Scientist: The target is peptide deformylase from Alphaproteobacteria, an enzyme that removes the formyl group from newly made proteins. The site spans a helix and neighbouring loops, and the binder is a helical miniprotein of 63 residues.

Target: MASYASQKYEGILTCDDDEENILRTPTSFLDRKDWGIARLTIEKLRTVRNNVLKGGAGLAAPQIGILLPIFIYTPNRTTEGLIDVINPSFEPLEKQTVDGYEACFSEPFRCTRLTRWKAIKCRYQDLTGQWQDVILKDFAAKVFQHEMDHFQGKLTVDHPSAKTETFAEEQAFKDYMNKVLQDDSKTYEAS

Starting binder: MTDEDKLNFLRAFISVKDRKKFKRYAKMYKSGKISFEELLKLIKKFAEDPKFFEKFIKYIKSQ

Modelled complex:
Amino acid sequence: MASYASQKYEGILTCDDDEENILRTPTSFLDRKDWGIARLTIEKLRTVRNNVLKGGAGLAAPQIGILLPIFIYTPNRTTEGLIDVINPSFEPLEKQTVDGYEACFSEPFRCTRLTRWKAIKCRYQDLTGQWQDVILKDFAAKVFQHEMDHFQGKLTVDHPSAKTETFAEEQAFKDYMNKVLQDDSKTYEAS
Amino acid sequence: MTDEDKLNFLRAFISVKDRKKFKRYAKMYKSGKISFEELLKLIKKFAEDPKFFEKFIKYIKSQ
């Protein structure tokens, strides 16, 4: 996940300023009767991702203070490829795992190495309410699993095998992230 | 839509720096000390994005 969590972004809850503990609170399934809220939530997520963050592989509703099982992500690393995801679930397709680096806009100045399933079978609803079934691998699988953690009230630093590097200076963090994501590209097709 | 749902969604349209003030007014609304309309008036100036705040209000009123 190519993420530059090198500052506190407007409208993003972080582990350092989440007084209501939103990031650590699980979400609940969204009833179809509330799809109007899903539409507004996704509109807000896309606006924040595109205009405030100006990048990032994914963004989940809890990160903007909404405790709903909704995120957007781009499996092909482009803005045009952003996909709306509602009520997601997944299971590993195979038992194979990979280690890799992740950063999160809600965990400023932190880079965490952790273990993810290499391939997953996903199920989620789109804005029309239609269920989608998708197999994701490598980078896309990593992003999907990352965003799913937010629905469990879990951050990257919370994983049992997590190894987190914390930085005090923006440029050092950016240089480190660029290096480790480039080094991961052979395994995860990082951008 | 429950009061908690409304407050959860309103929180997303409020600047993070103003969350403590929002929490105070939200408690007043939940306890019945102020109406939903009064809550909206009090928090309008905290809207991170006034356009999205207005869209949310229009949606809620259409329900």

Colleague: All structures and outcomes here are predictions, unchecked by experiment. Each variant is compared with the template, the best binder so far.

Scientist: Are Arg11Gln, Glu48Lys and Lys55Ile together neutral for binding?

Colleague: No, they're predicted to be very detrimental. The original residues form salt bridges with the target's Glu20, Lys44 and Glu43, respectively. None of the replacements can, which may be why no reliable binding arrangement emerges.

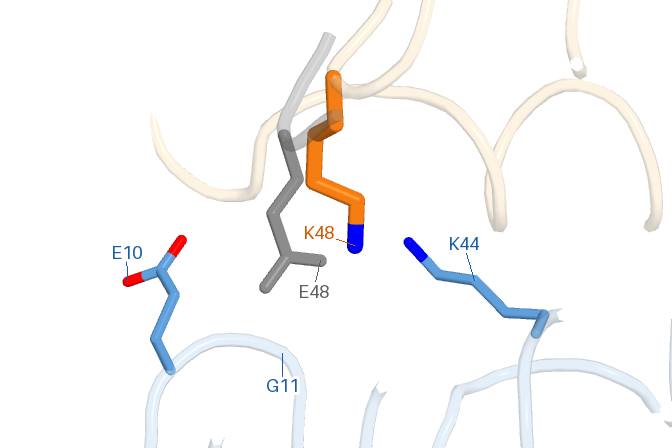
Glu48Lys near the target's Glu10, Gly11 and Lys44, with the old side chain gray, the new one orange and target residues blue. Throughout, dashed lines are the polar contacts of just the one model drawn; only those that persist from model to model count as bonds in the text.

Scientist: What is expected of Asn8Tyr, Phe9Leu and Arg11Glu?

Colleague: Likely impaired binding, with uncertain placement. Asn8 only grazes the target, but Phe9 rests against its hydrophobic Ile37, Ile66 and Leu68. Leucine may cover them less well, and Glu11 could repel the target's Glu20.

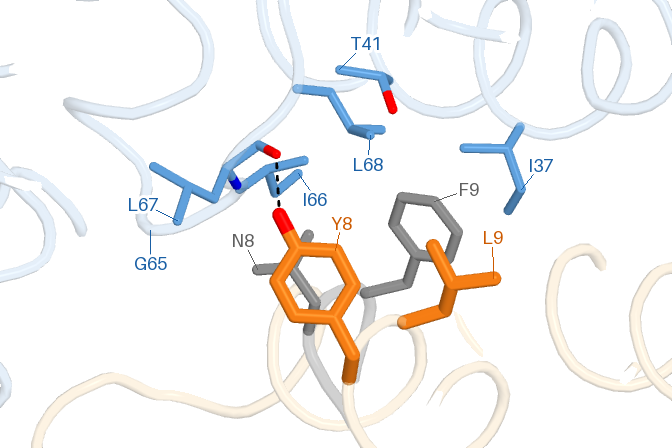
Phe9Leu and Asn8Tyr near the target's Ile37, Ile66 and Leu68.

Scientist: Would Phe9Tyr, Phe13Tyr and Arg19Tyr hurt how the binder sticks?

Colleague: No, they're predicted to help, and this becomes the template. Tyr9 stays against the target's Ile37 and Leu68, Tyr13 stays against Lys44, and Tyr19 skims Leu13. The binder's Lys23 replaces Arg11 in bridging to the target's Glu20, and the backbone of its Ala12 gains a hydrogen bond to the target's Lys44. No single tyrosine can take the credit.

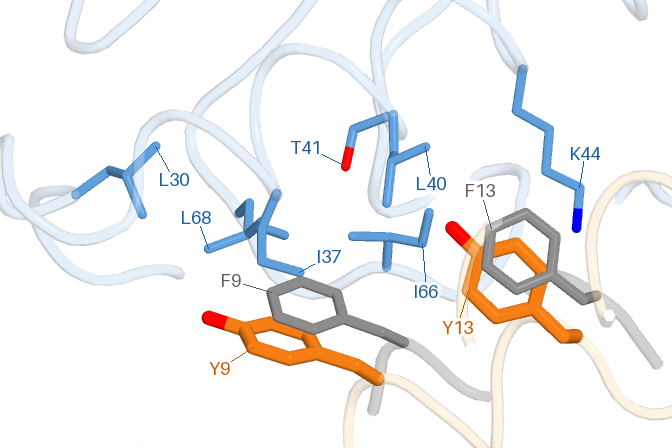
Phe9Tyr and Phe13Tyr near the target's Ile37, Lys44 and Leu68.

Scientist: Tell me what Tyr9Leu with Glu48Phe does to affinity.

Colleague: It lowers predicted affinity sharply, leaving no dependable docking. The ring against the target's Ile37 and Leu68 goes, as does the salt bridge to Lys44. Phenylalanine probably suits those charged surroundings poorly.

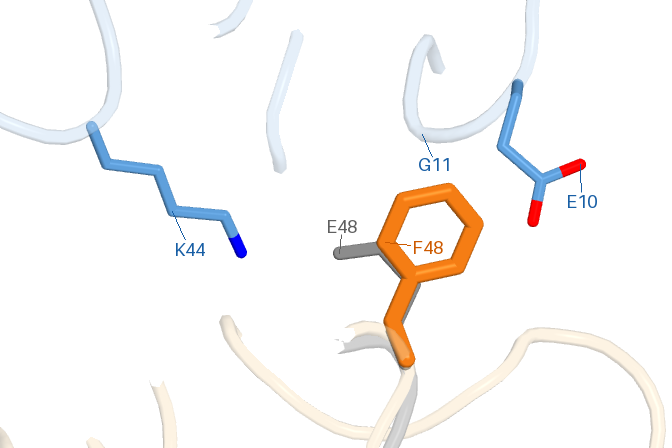
Glu48Phe laid onto the template's pose, near the target's Glu10, Gly11 and Lys44.

Scientist: Do Tyr9Ile, Phe52Asn and Tyr59Phe undermine what the template does well?

Colleague: Yes, severely, in the prediction, and placement is unresolved. Position 9 again loses its ring. Phe52 lies along the target's Glu43, Lys44 and Thr47, where asparagine offers little nonpolar surface. Tyr59, over the target's Gly36, Ile37 and Leu40, loses only its hydroxyl.

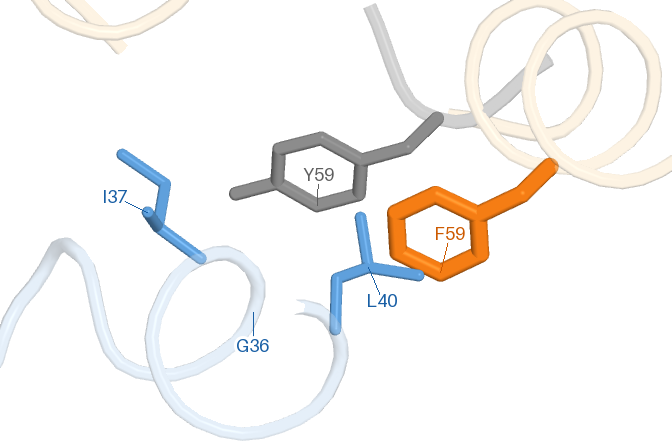
Tyr59Phe near the target's Gly36, Ile37 and Leu40.

Scientist: How do Tyr13Trp and Glu48Arg alter recognition of the target?

Colleague: Predicted recognition worsens. Trp13 still leans on the target's Lys44, while Arg48 trades the salt bridge with that lysine for hydrogen bonds to the target's backbone at Gly11 and Ile64. The binder's Ala12 also loses its bond to Lys44, so engaging that lysine may matter.

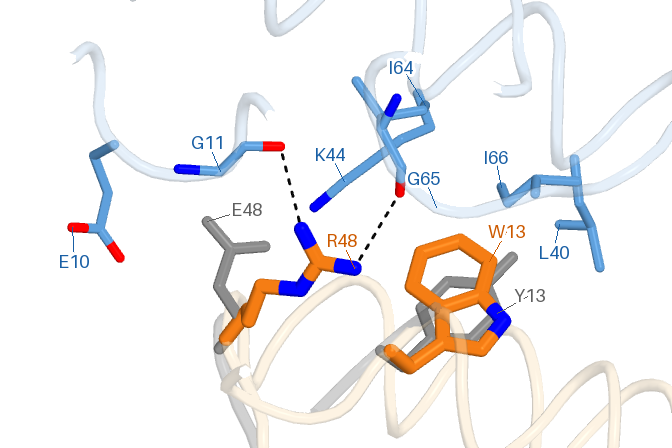
Glu48Arg and Tyr13Trp near the target's Gly11, Lys44 and Ile64.

Scientist: Is Arg24Lys with Phe52Asn a neutral change?

Colleague: No, it's predicted to be detrimental, with no clear binding position. Arg24 has no lasting target contact, so suspicion falls on losing Phe52's nonpolar contact with the target helix.

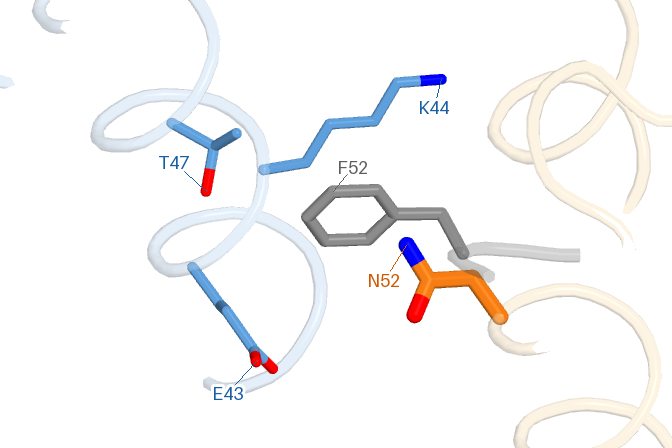
Phe52Asn near the target's Glu43, Lys44 and Thr47.

Scientist: What is the outlook for Glu48Leu, Lys55Ile and Tyr59Arg?

Colleague: Binding is likely much impaired, and the complex is uncertain. Leucine and isoleucine cannot keep the salt bridges to the target's Lys44 and Glu43, and arginine brings charge to the hydrophobic Ile37 and Leu40. Any of these could contribute.

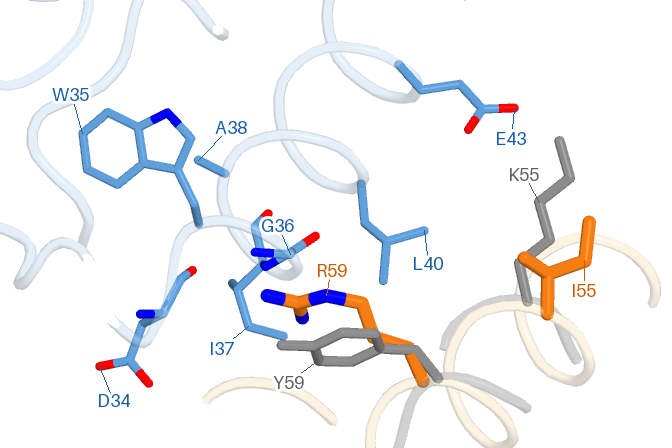
Tyr59Arg and Lys55Ile laid onto the template's pose, near the target's Ile37, Leu40 and Glu43.

Scientist: Would Ser15Lys with Phe52Leu hurt binding?

Colleague: No, it's predicted to help greatly, and both mutations join the template. Position 15 has no persistent contact before or after, and Leu52 touches the target's Glu43 and Lys44 more lightly than phenylalanine does. The gains lie elsewhere: the binder's Asn8 and Arg11 hydrogen-bond to the target's backbone at Leu67 and Gly65, respectively. Perhaps a smaller, still nonpolar side chain lets the binder settle differently.

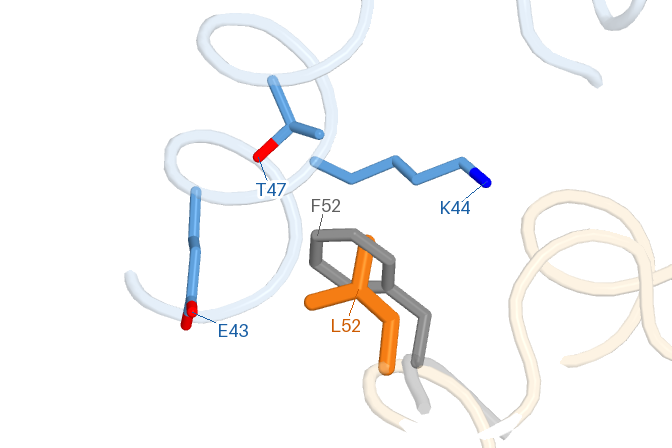
Phe52Leu near the target's Glu43, Lys44 and Thr47.

Scientist: What do Leu52Arg and Ile60Val do to affinity?

Colleague: They lower it steeply in the prediction, with no trustworthy docking. Arginine would put positive charge beside the target's Lys44, a plausible penalty. Ile60 only brushes the target's Ile37.

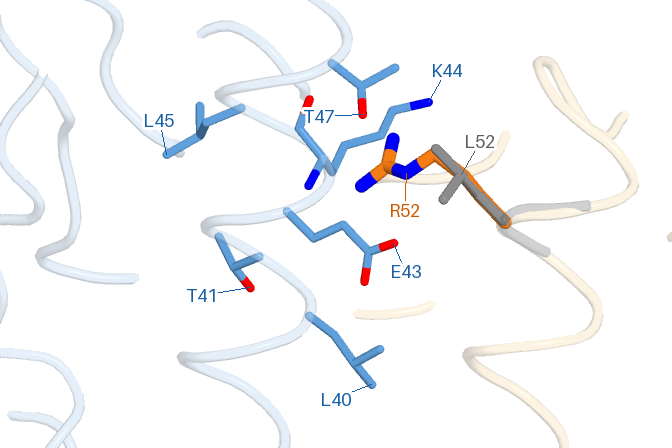
Leu52Arg laid onto the template's pose, near the target's Glu43, Lys44 and Thr47.

Scientist: Does Val16Leu with Phe56Val undermine the template?

Colleague: Yes, predicted binding falls heavily and placement is unclear. Val16 rests on the target's Leu13, and Phe56 lightly meets Ile37 and Leu40. Such modest contacts don't readily explain so large a loss.

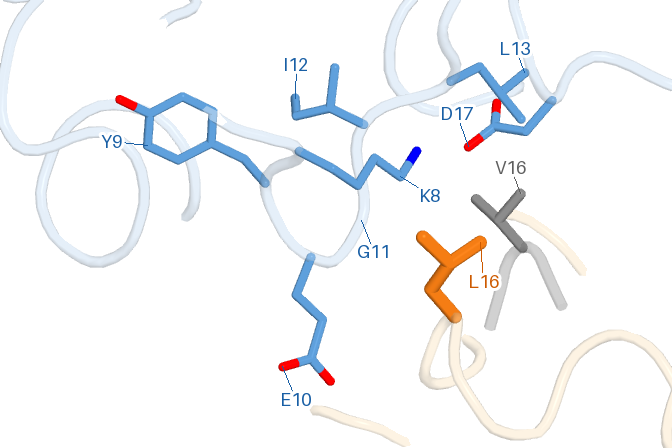
Val16Leu near the target's Glu10, Gly11 and Leu13.

Scientist: How do Val16Asn and Glu48Asn alter recognition?

Colleague: Predicted recognition improves, making this the template. Asn16 gives up valine's contact with the target's Leu13 to hydrogen-bond with the target loop at Tyr9, Glu10 and Gly11. Position 48 exchanges its Gly11 bond and Lys44 salt bridge for contact with Glu10 and a hydrogen bond to Lys44. Amides suit exposed backbone, and removing the charge may ease repulsion from Glu10. The binder's Tyr19 and Lys23 gain links to the target's Glu20 and Glu19, respectively, though Asn8 and Arg11 lose their bonds to the target's backbone.

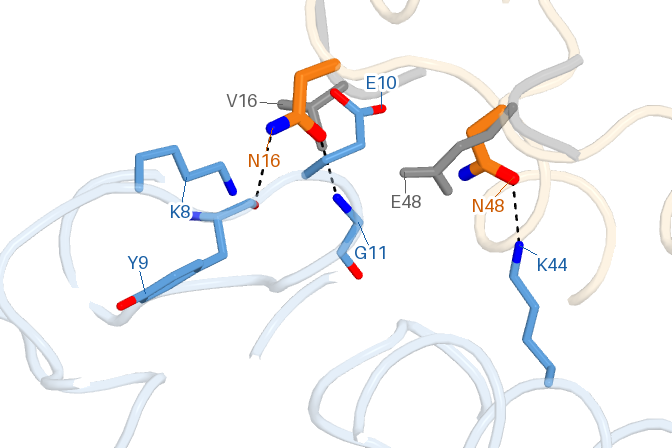
Val16Asn and Glu48Asn, with the old binder laid onto the new pose, near the target's Tyr9, Glu10, Gly11 and Lys44.

Scientist: Are Asp5Gln and Ile43Val neutral?

Colleague: No, they're predicted to be strongly detrimental. Neither position holds a target contact before or after, so the effect is presumably indirect. The binder's Lys23 loses its bridge to the target's Glu20, and Asn48 leaves the target's Glu10.

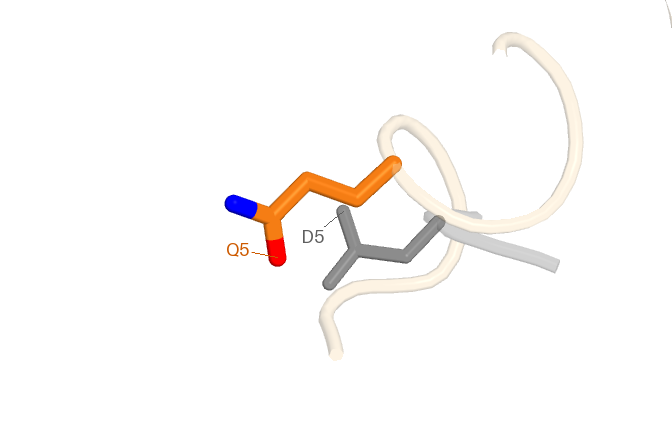
Asp5Gln, with no target residue close enough to be drawn.

Scientist: What is expected of Arg11Trp with Ser31Glu?

Colleague: Likely much weaker binding. Arg11 lies against the target's Ile22 and Gly65, whereas tryptophan meets Glu20, perhaps disturbing the hydrogen bond from the binder's Tyr19 to that glutamate, which disappears. Position 31 stays out of steady contact.

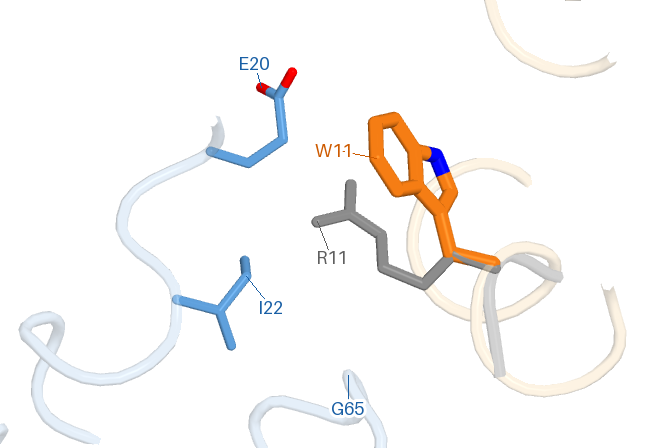
Arg11Trp near the target's Glu20, Ile22 and Gly65.

Scientist: Would Arg11Glu and Tyr59Arg hurt?

Colleague: Yes, they're predicted to hurt badly, leaving the complex unresolved. Glutamate replaces the arginine against the target's Ile22 and Gly65, bringing negative charge near an acidic loop. Arg59 seems a poor substitute for a ring over the target's Ile37 and Leu40.

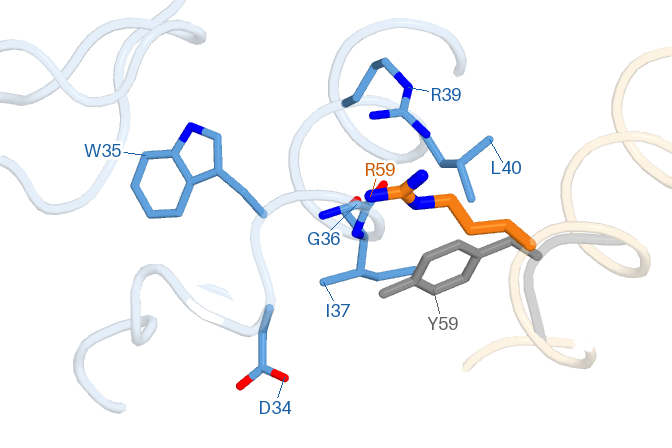
Tyr59Arg laid onto the template's pose, near the target's Gly36, Ile37 and Leu40.

Scientist: Tell me how Arg11Tyr with Phe56Asp affects affinity.

Colleague: Predicted affinity drops greatly, with no convincing placement. Tyrosine lacks the charge and flexibility of the arginine beside the target's Ile22. Aspartate replaces a ring against the target's Ile37, where burying charge is probably costly.

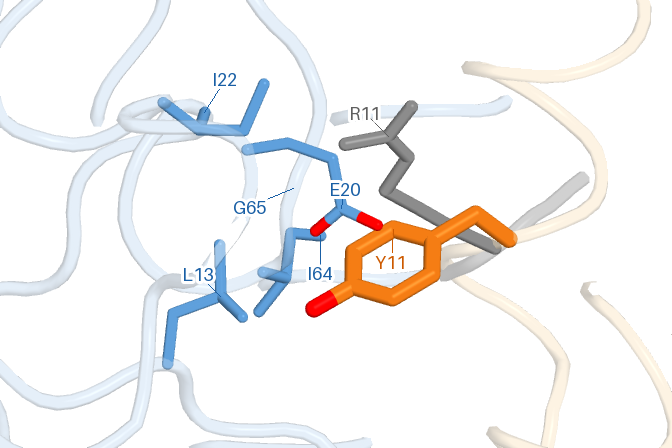
Arg11Tyr laid onto the template's pose, near the target's Glu20, Ile22 and Gly65.

Scientist: Do Asn48Glu and Tyr59Ile undermine the template?

Colleague: Yes, substantially, as modelled, and the docking is uncertain. Glu48 restores negative charge beside the target's Glu10. Earlier templates tolerate that, so losing Tyr59's broad cover of the target's Gly36, Ile37 and Leu40 may also matter.

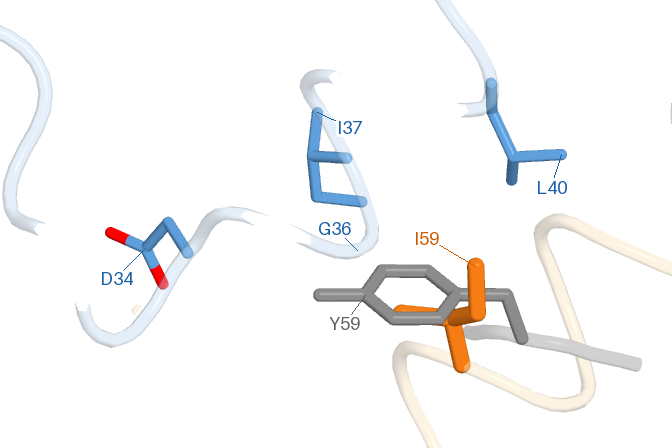
Tyr59Ile near the target's Gly36, Ile37 and Leu40.

Scientist: How do Ala12Ser and Lys15Ala alter recognition?

Colleague: Predicted recognition worsens greatly, although Ser12 keeps alanine's contacts with the target's Lys44 and Ile66, and position 15 still grazes Glu10. Small shifts may be responsible: the binder's Tyr9 leaves the target's Leu68 and bonds to Thr41, while Asn16 loses its backbone partner at the target's Tyr9.

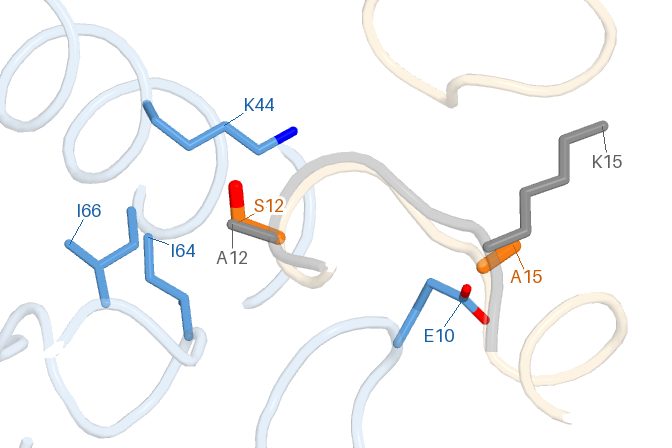
Ala12Ser and Lys15Ala near the target's Glu10, Lys44 and Ile66.

Scientist: Which design is best overall?

Colleague: The one carrying Phe9Tyr, Phe13Tyr, Ser15Lys, Val16Asn, Arg19Tyr, Glu48Asn and Phe52Leu. It is predicted to bind far better than the starting design, with a confidently modelled interface.

Final binder: MTDEDKLNYLRAYIKNKDYKKFKRYAKMYKSGKISFEELLKLIKKFANDPKLFEKFIKYIKSQ

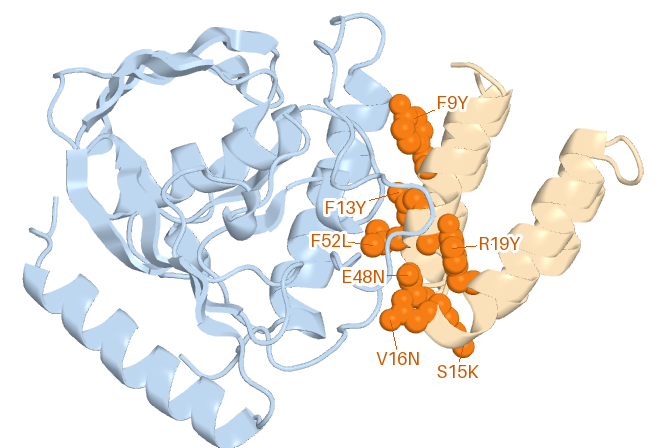
The whole final complex, with the target pale blue, the binder pale orange and side chains that differ from the start as orange spheres.

Scientist: So what does this target want from a binder?

Colleague: The predictions favor aromatic rings at binder positions 9, 56 and 59, covering the target's hydrophobic surface around Ile37. They favor leucine at 52 along the target helix, with Ala12 and Tyr13 against the target's Lys44. Around that, they favor polar partners: asparagines at 16 and 48 for the target's Glu10 loop and Lys44, Tyr19 and Lys23 for its Glu19 and Glu20 region, and Lys55 for its Glu43. Arg11 fits beside the target's Ile22 and Gly65.

They disfavor losing those rings, putting charge against the hydrophobic surface, polar residues at 52, positive or hydrophobic residues at 48, and replacing Arg11. Even positions outside the interface may matter. Because every variant combines mutations, each single-position preference remains an inference.